Student: The target is the abasic site processing protein from a Gemmatimonadaceae bacterium.

Target sequence: MCGRATIIETGESIPDRFSFSERTNSYSIFRPRYNLSPRQDILVIHVDPETARPTLRAMHWNFVPGHLRGADEVARFDREYSTFNARLERASSAPTFRSAWRRQRCLVIVDGIIEWTGAKGSRVPYRIRRPDGAPFAMAGLWDRWQGVDGDPLWSCTVIVGAADEWFGRYHHRMARLLEPEQYERWLDPALTDASAVQALLEEHPYPMETLVADRISPRVNNPGYDAADCITPVAG

Starting minibinder sequence: SEEKLRKDLKDVLLHILTAKYPEGSYEFDEKDKEIKKELNAMSLEELQKLEKELREKYKDNFYIMYMFKQFDKEN

The two are predicted to dock like this:
């Protein structure tokens, strides 16, 4: 499952690569992460519903439906349900995701994906990244829960489908990565046809074989451990 | 049609019965496969009986009841 990530270079490299987006305070205070886990904040670009402009902000990585009644219900939902990934095969029709599929798509920004490979009980962690270490975008969905005191909860999920041949060496499910040529159309809230959205993910498959995989320390198995040595390659 | 109703009912019941398991985990995969097999073996009458049982079980669960509300709009 796509449930661990890295985002190391949070300063100027993210705004430079995604210069079409506006920054927020939650981005400005976002710190490098070496073992980012679900229900933590993750960097997202989406079209802000108030400004109608592409916006870079931190969002809660577990999709929280915006129609939940109050803070107690939100807390119970977030604790009880793991919505940090959405199945590509079902997201367009699933009640949880189908509205976001049509209107609330986002780019989830990371520079590494961590996967565990091998037999149950002896899996080895790998960090999958671009050769140059630069950030890339995973296709995602977002929602906003308004809250009583005017501080909304922004939340997101990563769209995950069957792995291709290259990624399948590491895990049988993979996040759907997007090329920069796809960003504008993927983000466009005026693109509401569910089949056209599906076709966009299929028209231009990300060349996953251009990525590299580093074997990394089993210290990442502990989700509470978040230090630079998490991403240091180890011998095979 | 009866065919559409059966398909839509299996889809919503599958979503409800797998909702707690993380997508992409091996546990999700095992549960999803098991539950699909069970639902595919059921008649429409059996699926409707299960639907009634889950509506009663989750009558105070807003998230689950929202899934049924969306199903009701389509059927």
């Amino acid at each position: 499952m796509c449930g661990r990530a890295t985002i190391i270079e949070t300063g100027e490299s993210i705004p430079d690569r995604f210069s079409f987006s506006e920054r927020t305070n939650s981005y400005s205070i976002f710190r490098p992460r070496y073992n980012l886990s679900p229900r933590q904040d993750i960097l997202v670009i989406h079209v802000d519903p108030e400004t109608a402009r592409p916006t870079l902000r931190a969002m809660h990585w577990n999709f929280v439906p915006g129609h939940l009644r109050g803070a107690d219900e939100v807390a119970r939902f977030d604790r009880e349900y793991s919505t940090f990934n959405a199945r590509l095969e079902r997201a367009s029709s699933a009640p949880t995701f189908r509205s976001a599929w049509r209107r609330q798509r986002c780019l989830v920004i990371v520079d590494g994906i961590i996967e565990w490979t091998g037999a149950k009980g002896s899996r080895v962690p790998y960090r999958i990244r671009r050769p140059d270490g630069a950030p890339f975008a995973m296709a995602g969905l977002w929602d906003r829960w308004q809250g009583v005191d005017g501080d909304p909860l922004w939340s997101c999920t990563v769209i995950v489908g069957a792995a291709d041949e290259w990624f399948g060496r590491y895990h049988h499910r993979m996040a759907r990565l997007l090329e920069p040529e796809q960003y504008e159309r993927w983000l466009d809230p005026a693109l509401t046809d569910a089949s056209a959205v599906q076709a966009l993910l299929e028209e231009h498959p990300y060349p996953m074989e251009t990525l590299v995989a580093d074997r990394i320390s089993p210290r990442v198995n502990n989700p509470g451990y978040d230090a630079a040595d998490c991403i240091t390659p180890v011998a095979g | 049609s009866e065919e559409k109703l059966r398909k839509d009912l299996k889809d919503v019941l599958l979503h409800i019965l797998t909702a707690k398991y993380p997508e992409g985990s091996y546990e999700f995969d095992e549960k999803d496969k098991e539950i699909k097999k069970e639902l595919n073996a059921m008649s429409l009458e059996e699926l409707q009986k299960l639907e009634k049982e889950l509506r009663e079980k989750y009558k105070d669960n807003f998230y689950i009841m929202y899934m049924f509300k969306q199903f009701d709009k389509e059927n």

Tutor: Every structure and every verdict on binding here comes from computation, not measurement.

Student: The first trial changes the binder's proline 22 to leucine. This loop proline rests against the target's Ser82 and Phe84. Is affinity predicted to rise or fall?

Tutor: It is predicted to fall, so the starting sequence remains the working design. No reliable binding arrangement emerges. Proline restricts the backbone, and leucine may leave the loop too flexible.

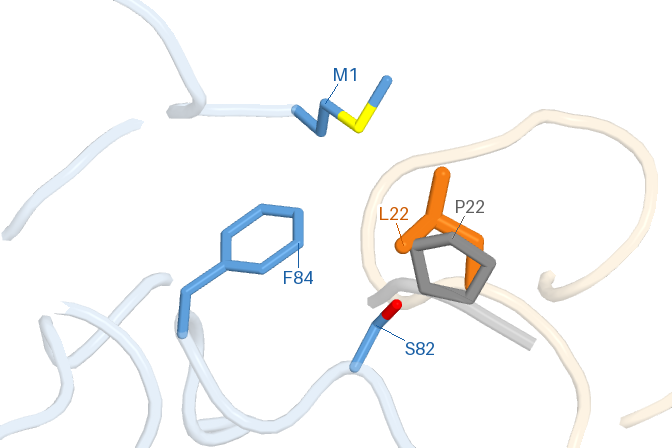
Proline 22 to leucine near the target's Ser82 and Phe84, with the old side chain gray, the new one orange and target residues blue. The close-ups each come from a single predicted structure, whose polar contacts are dashed; the discussion ignores those that don't recur across predictions.

Student: Next come histidine 15 to arginine and tyrosine 63 to phenylalanine. His15, in helix 1, touches the target's Arg90 and Ala94. Tyr63, in helix 4, lies against the target's Pro65, Phe77, Tyr81 and Thr96, hydrogen-bonding to the last. Is stronger binding expected?

Tutor: No, predicted binding weakens greatly, and the binder cannot be placed with confidence. Repulsion from Arg90 or loss of the tyrosine hydroxyl could each be responsible.

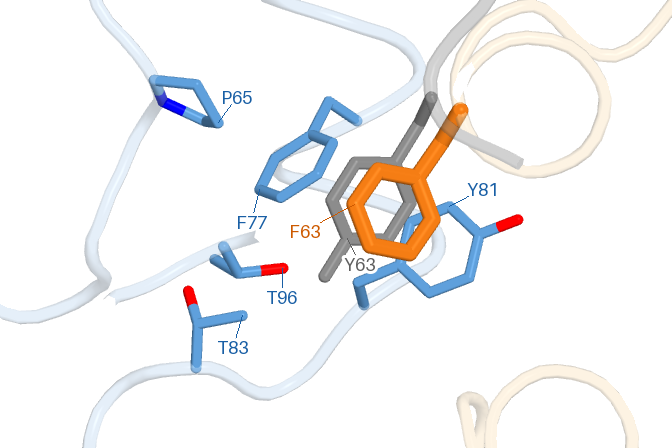
Tyrosine 63 to phenylalanine among the target's Pro65, Phe77, Tyr81 and Thr96.

Student: Take threonine 18 to aspartate with aspartate 32 to arginine. Thr18, in helix 1, has no lasting target contact; Asp32, in helix 2, forms a salt bridge with the target's Arg90. Will the modelled grip loosen?

Tutor: Yes, by a lot, leaving no trustworthy complex. Putting a positive charge opposite Arg90 is a plausible cause, though Asp18 may contribute.

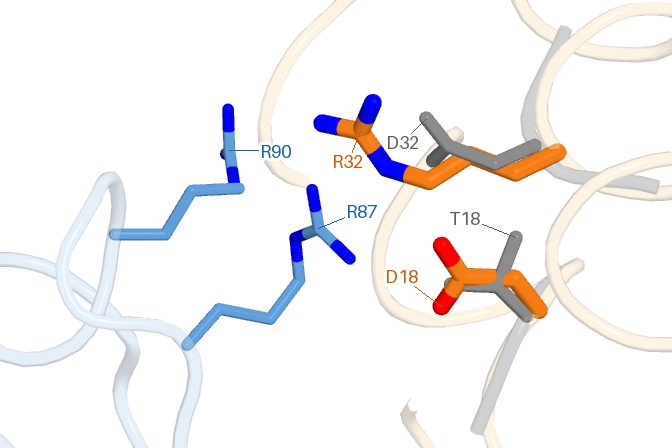
Aspartate 32 to arginine and threonine 18 to aspartate, with the target's Arg87 and Arg90.

Student: Tyr26, in helix 2, leans on the target's Arg123, His171 and His172. How does tyrosine 26 to isoleucine rate for predicted affinity?

Tutor: Negative, most likely. The binder's placement becomes uncertain. A branched, wholly nonpolar side chain may be a poor match for this polar patch.

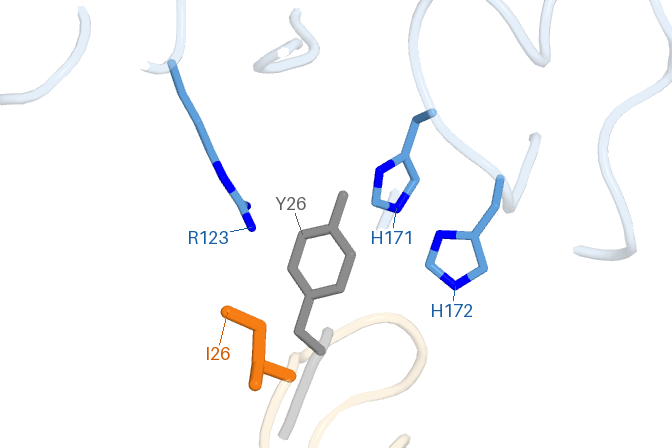
Tyrosine 26 to isoleucine beside the target's Arg123, His171 and His172.

Student: The loop residue Glu23 makes a salt bridge with the target's Arg87 and a backbone hydrogen bond to its Asn85. Is glutamate 23 to tyrosine bad news for predicted binding?

Tutor: Yes, very bad news, and no convincing complex forms. Tyrosine removes the charge that complements Arg87, and its ring may crowd the site.

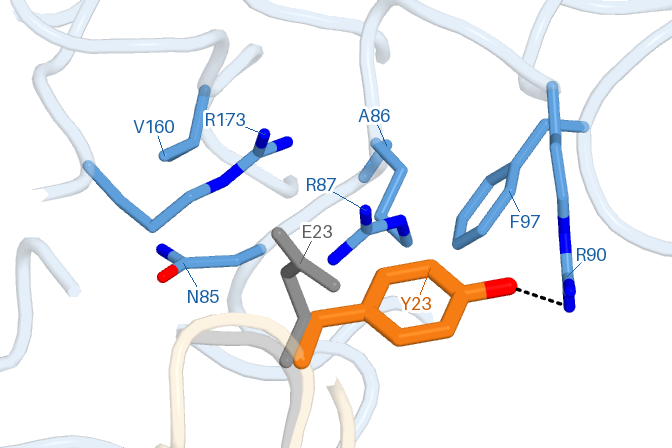
Glutamate 23 to tyrosine near the target's Asn85, Arg87 and Arg90.

Student: Now glutamate 23 to tyrosine comes with tyrosine 63 to histidine, altering both the Arg87 partner and the ring beside the target's Phe77 and Thr96. Does modelled binding improve?

Tutor: No, it is predicted to worsen, though less than with Tyr23 alone. Without a dependable structure, that difference goes unexplained. The working design is still the starting sequence.

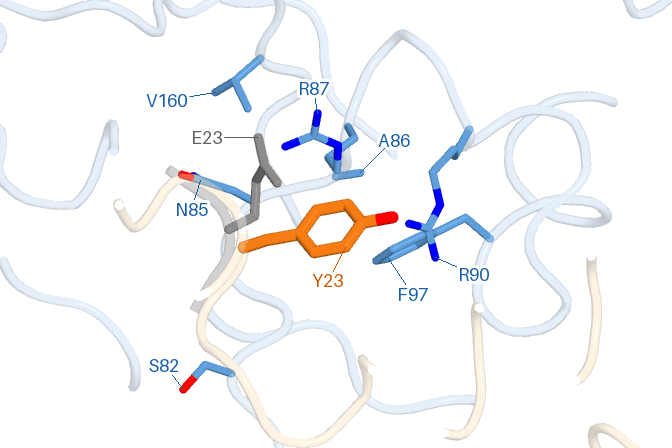
Glutamate 23 to tyrosine, with the target's Asn85, Arg87 and Phe97.

Student: In helix 4, Phe62 touches the target's Arg69 and Glu73, and Tyr66 its His67. Do phenylalanine 62 to glutamate and tyrosine 66 to glutamine gain or lose predicted affinity?

Tutor: They gain a great deal, and both enter the working design. Glu62 forms a salt bridge with Arg69 and hydrogen-bonds to its backbone, despite sitting near the negative Glu73. Gln66 still touches His67. The new charge pairing is an attractive explanation, but neither substitution is tested alone.

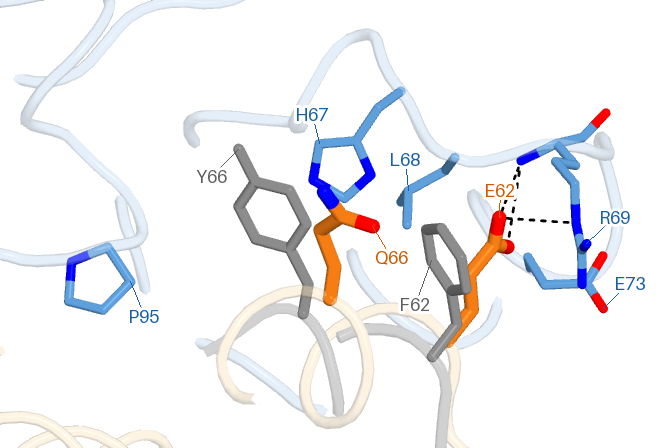
Phenylalanine 62 to glutamate and tyrosine 66 to glutamine, with the target's His67, Leu68, Arg69 and Glu73.

Student: In helix 2, Phe28 rests on the target's Arg87, while Asp32 now pairs with both Arg87 and Arg90. Should phenylalanine 28 to tyrosine plus aspartate 32 to glutamine strengthen binding?

Tutor: No, predicted binding is far weaker. Tyr28 keeps the Arg87 contact and adds a hydrogen bond to Arg90, but Gln32 hardly reaches either arginine. The lost salt bridges probably matter most.

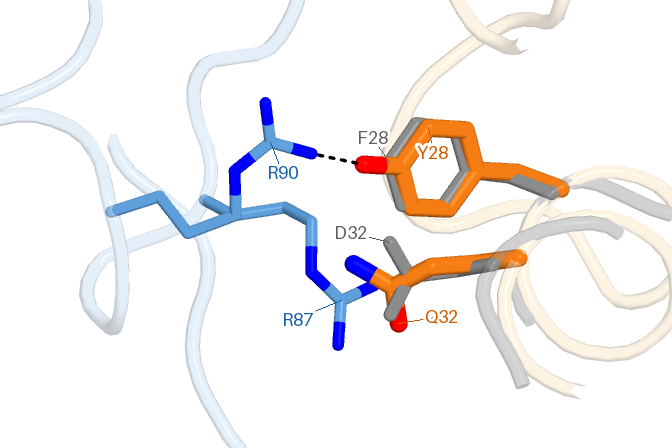
Phenylalanine 28 to tyrosine and aspartate 32 to glutamine, facing the target's Arg87 and Arg90.

Student: His15 now touches the target's Pro95 and hydrogen-bonds to its Thr96. Will the target be held less tightly after histidine 15 to phenylalanine?

Tutor: No, about equally tightly in the prediction, so the working design is unchanged. Phe15 lies against the target's Arg90, Ala94 and Pro95; that broader contact may offset the lost hydrogen bond.

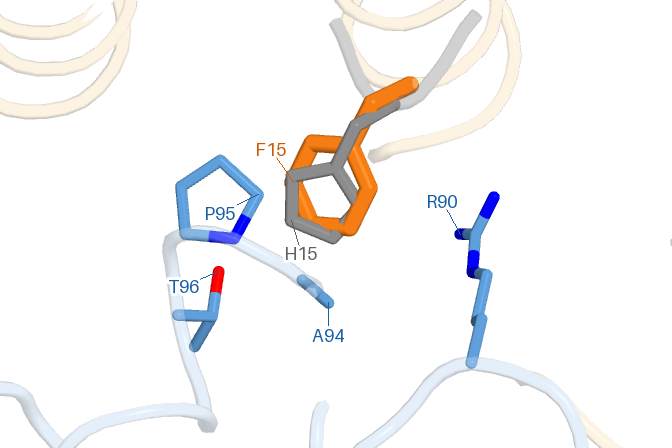
Histidine 15 to phenylalanine beside the target's Arg90, Ala94, Pro95 and Thr96.

Student: Rate histidine 15 to phenylalanine together with glutamine 66 to histidine. His15 has those same contacts, and Gln66 touches the target's His67.

Tutor: Positive for predicted affinity, and both are carried forward. Phe15 covers the target's Arg90, Ala94, Pro95 and Thr96, while His66 adds a hydrogen bond to His67. Since Phe15 alone makes little difference, the gain seems to need His66, possibly in combination with it.

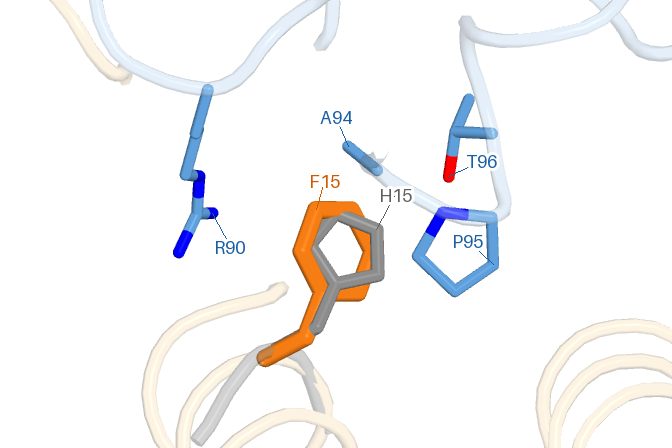
Histidine 15 to phenylalanine, with the target's Arg90, Ala94, Pro95 and Thr96.

Student: Tyr26 still meets the target's Arg123, His171 and His172. Is tyrosine 26 to lysine bad news?

Tutor: No, it is good news for predicted binding, and Lys26 joins the working design. It only grazes His172, so its own contacts don't explain the gain. Elsewhere, the binder's Asp11 picks up a salt bridge with the target's Arg90 and a contact with Pro95, while Phe15 leaves that patch. The binder may be settling differently.

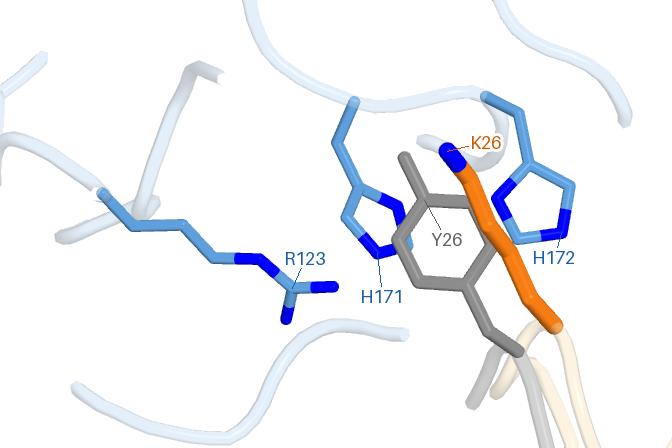
Tyrosine 26 to lysine near the target's Arg123, His171 and His172.

Student: Phe28 lies on the target's Arg87, and His66 on its His67. Do phenylalanine 28 to glutamine and histidine 66 to alanine make the binder bind better?

Tutor: No, it is predicted to bind much worse. Gln28 hydrogen-bonds to Arg87, but Ala66 scarcely reaches His67, and the binder's Asp11 loses its salt bridge. Losing either ring could be costly; this trial cannot separate them.

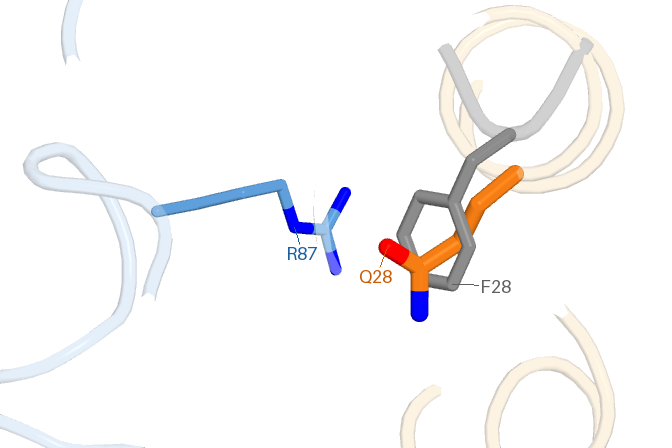
Phenylalanine 28 to glutamine beside the target's Arg87.

Student: Neither Asp8 in helix 1 nor Lys36 in helix 2 keeps steady contact with the target. Do aspartate 8 to asparagine and lysine 36 to glutamate gain or lose affinity?

Tutor: Neither; predicted affinity is about unchanged, and they are not kept. The new side chains also make no lasting contact, which probably explains the indifference.

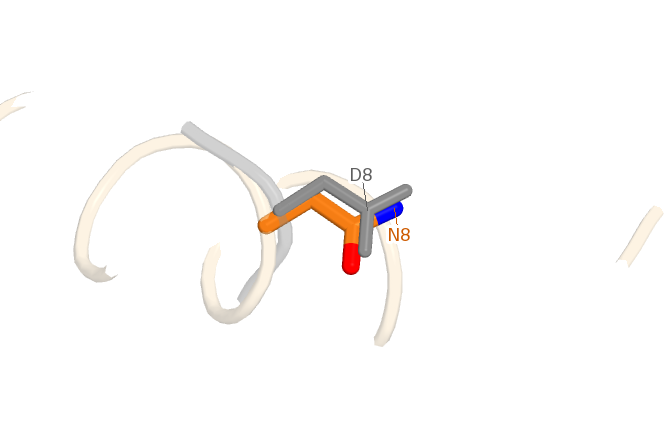
Aspartate 8 to asparagine, with no target residue close enough to draw.

Student: Pro22 now sits against the target's Met1 and Phe84. Does proline 22 to arginine bring stronger binding?

Tutor: No, modelled binding weakens sharply. Arg22 keeps Met1 but loses Phe84, and the binder's Asp11 again parts from the target's Arg90. As with leucine, the loop probably misses proline's compact, rigid ring.

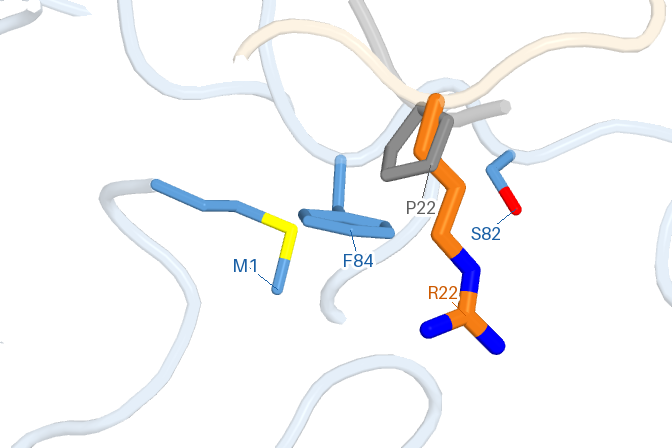
Proline 22 to arginine near the target's Met1, Ser82 and Phe84.

Student: With Phe28 resting on the target's Arg87, will phenylalanine 28 to tyrosine alone loosen the hold?

Tutor: No, the predicted hold is about the same, and Phe28 stays. Tyrosine's ring lies on Arg87 too. That points to Gln32 as the trouble in the earlier pairing, although the working design has since changed.

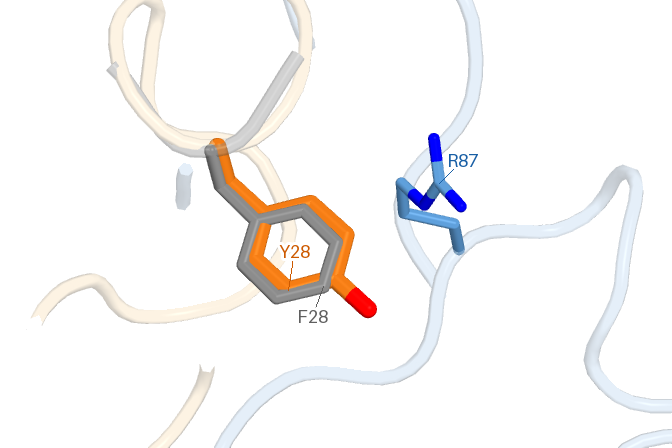
Phenylalanine 28 to tyrosine against the target's Arg87.

Student: Glu23 touches the target's Arg87 and hydrogen-bonds to its backbone; Asn61, in a loop, hydrogen-bonds to the target's Tyr81. How do glutamate 23 to leucine and asparagine 61 to aspartate rate?

Tutor: Strongly negative in the prediction, with no credible bound structure. Leucine cannot make side-chain hydrogen bonds, and the loss echoes that with Tyr23, but the new charge at 61 may share the blame.

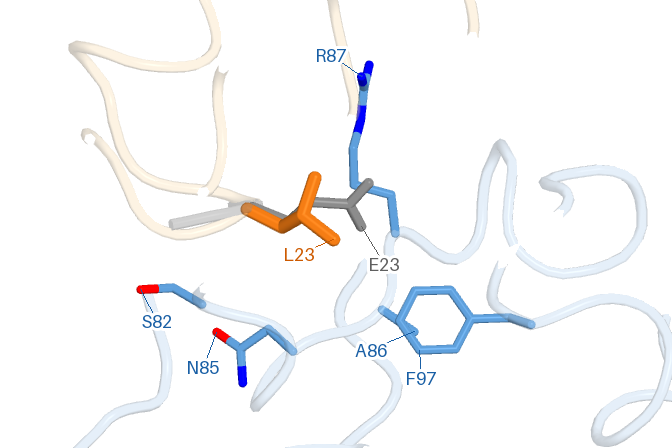
Glutamate 23 to leucine near the target's Asn85, Arg87 and Phe97.

Student: Asp29, in helix 2, forms salt bridges with the target's Arg87 and Arg173 and hydrogen-bonds to its His172. His66 touches the target's His67. Are aspartate 29 to glutamate and histidine 66 to glutamine bad news?

Tutor: Yes, predicted binding drops steeply. Glu29 keeps the His172 bond but loses both salt bridges, perhaps because it is too long. Gln66 still touches His67, yet reverses part of an earlier gain, so either could contribute.

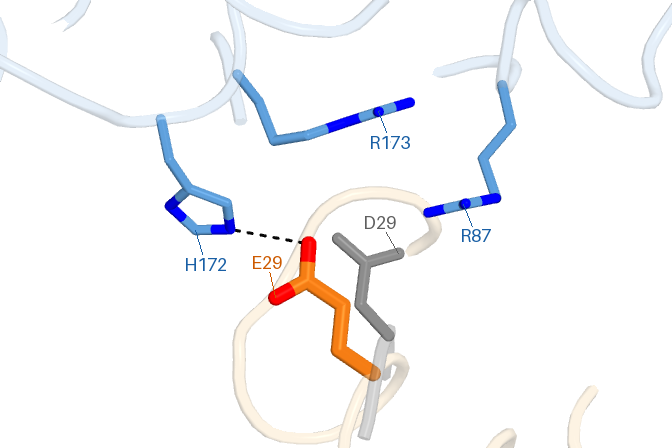
Aspartate 29 to glutamate among the target's Arg87, His172 and Arg173.

Student: Leu14, in helix 1, touches the target's Arg90, and Lys26 brushes its His172. Do leucine 14 to glutamate and lysine 26 to arginine improve binding?

Tutor: No, predicted binding stays about the same, and neither is kept. Glu14 pairs with the target's Arg87 and Arg90. Arg26 hydrogen-bonds to the backbone of the target's Trp116 and Tyr170, but approaches the positive Arg123, and the binder's Asp29 loses its bridge to Arg87. Gains and losses may cancel.

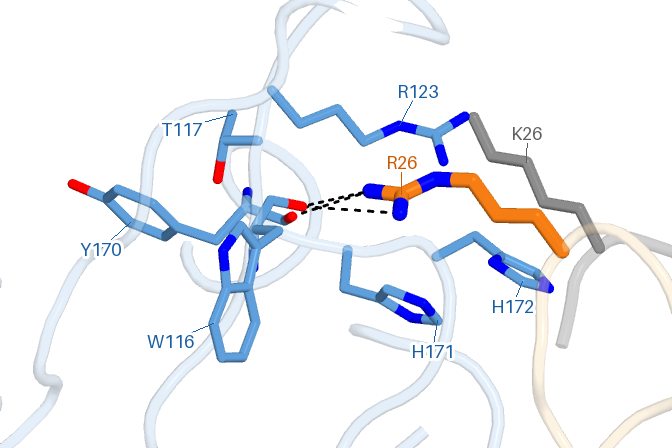
Lysine 26 to arginine, with the target's Trp116, Arg123, Tyr170 and His172.

Student: Which design is best overall?

Tutor: The working design with Phe15, Lys26, Glu62 and His66, which is predicted to bind far better than the start.

Final sequence: SEEKLRKDLKDVLLFILTAKYPEGSKEFDEKDKEIKKELNAMSLEELQKLEKELREKYKDNEYIMHMFKQFDKEN

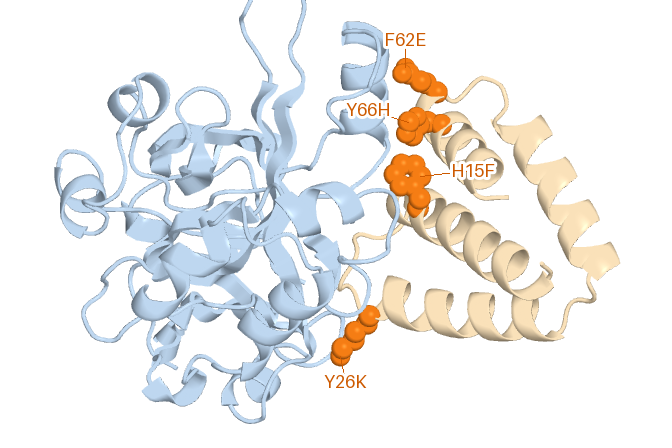
The whole final complex, with the target pale blue, the binder pale orange and side chains that differ from the start as orange spheres.

Student: What does this target want from a binder?

Tutor: The predictions favor well-placed acidic side chains facing its arginines: the binder's Asp11, Glu23, Asp29 and Asp32 around the target's Arg87, Arg90 and Arg173, and Glu62 beside its Arg69. They also favor proline at binder position 22, an aromatic ring at 28 against Arg87, and histidine at 66 against the target's His67. Tyr63 seems worth keeping for its fit against the target's Phe77 and its hydrogen bonds to Thr96. Phe15 ends up against the target's Phe77 and Tyr81, though it brings no gain alone. Position 26 does better with lysine than with tyrosine, and worse with isoleucine.

The predictions argue against replacing Pro22, putting bulky uncharged residues at 23, neutralizing or reversing the charge at 32, and perhaps lengthening Asp29. The evidence for positions 11, 29, 32, 62 and 63 comes from contacts or paired substitutions, so it is less certain. Extra salt bridges and hydrogen bonds do not by themselves guarantee better predicted binding.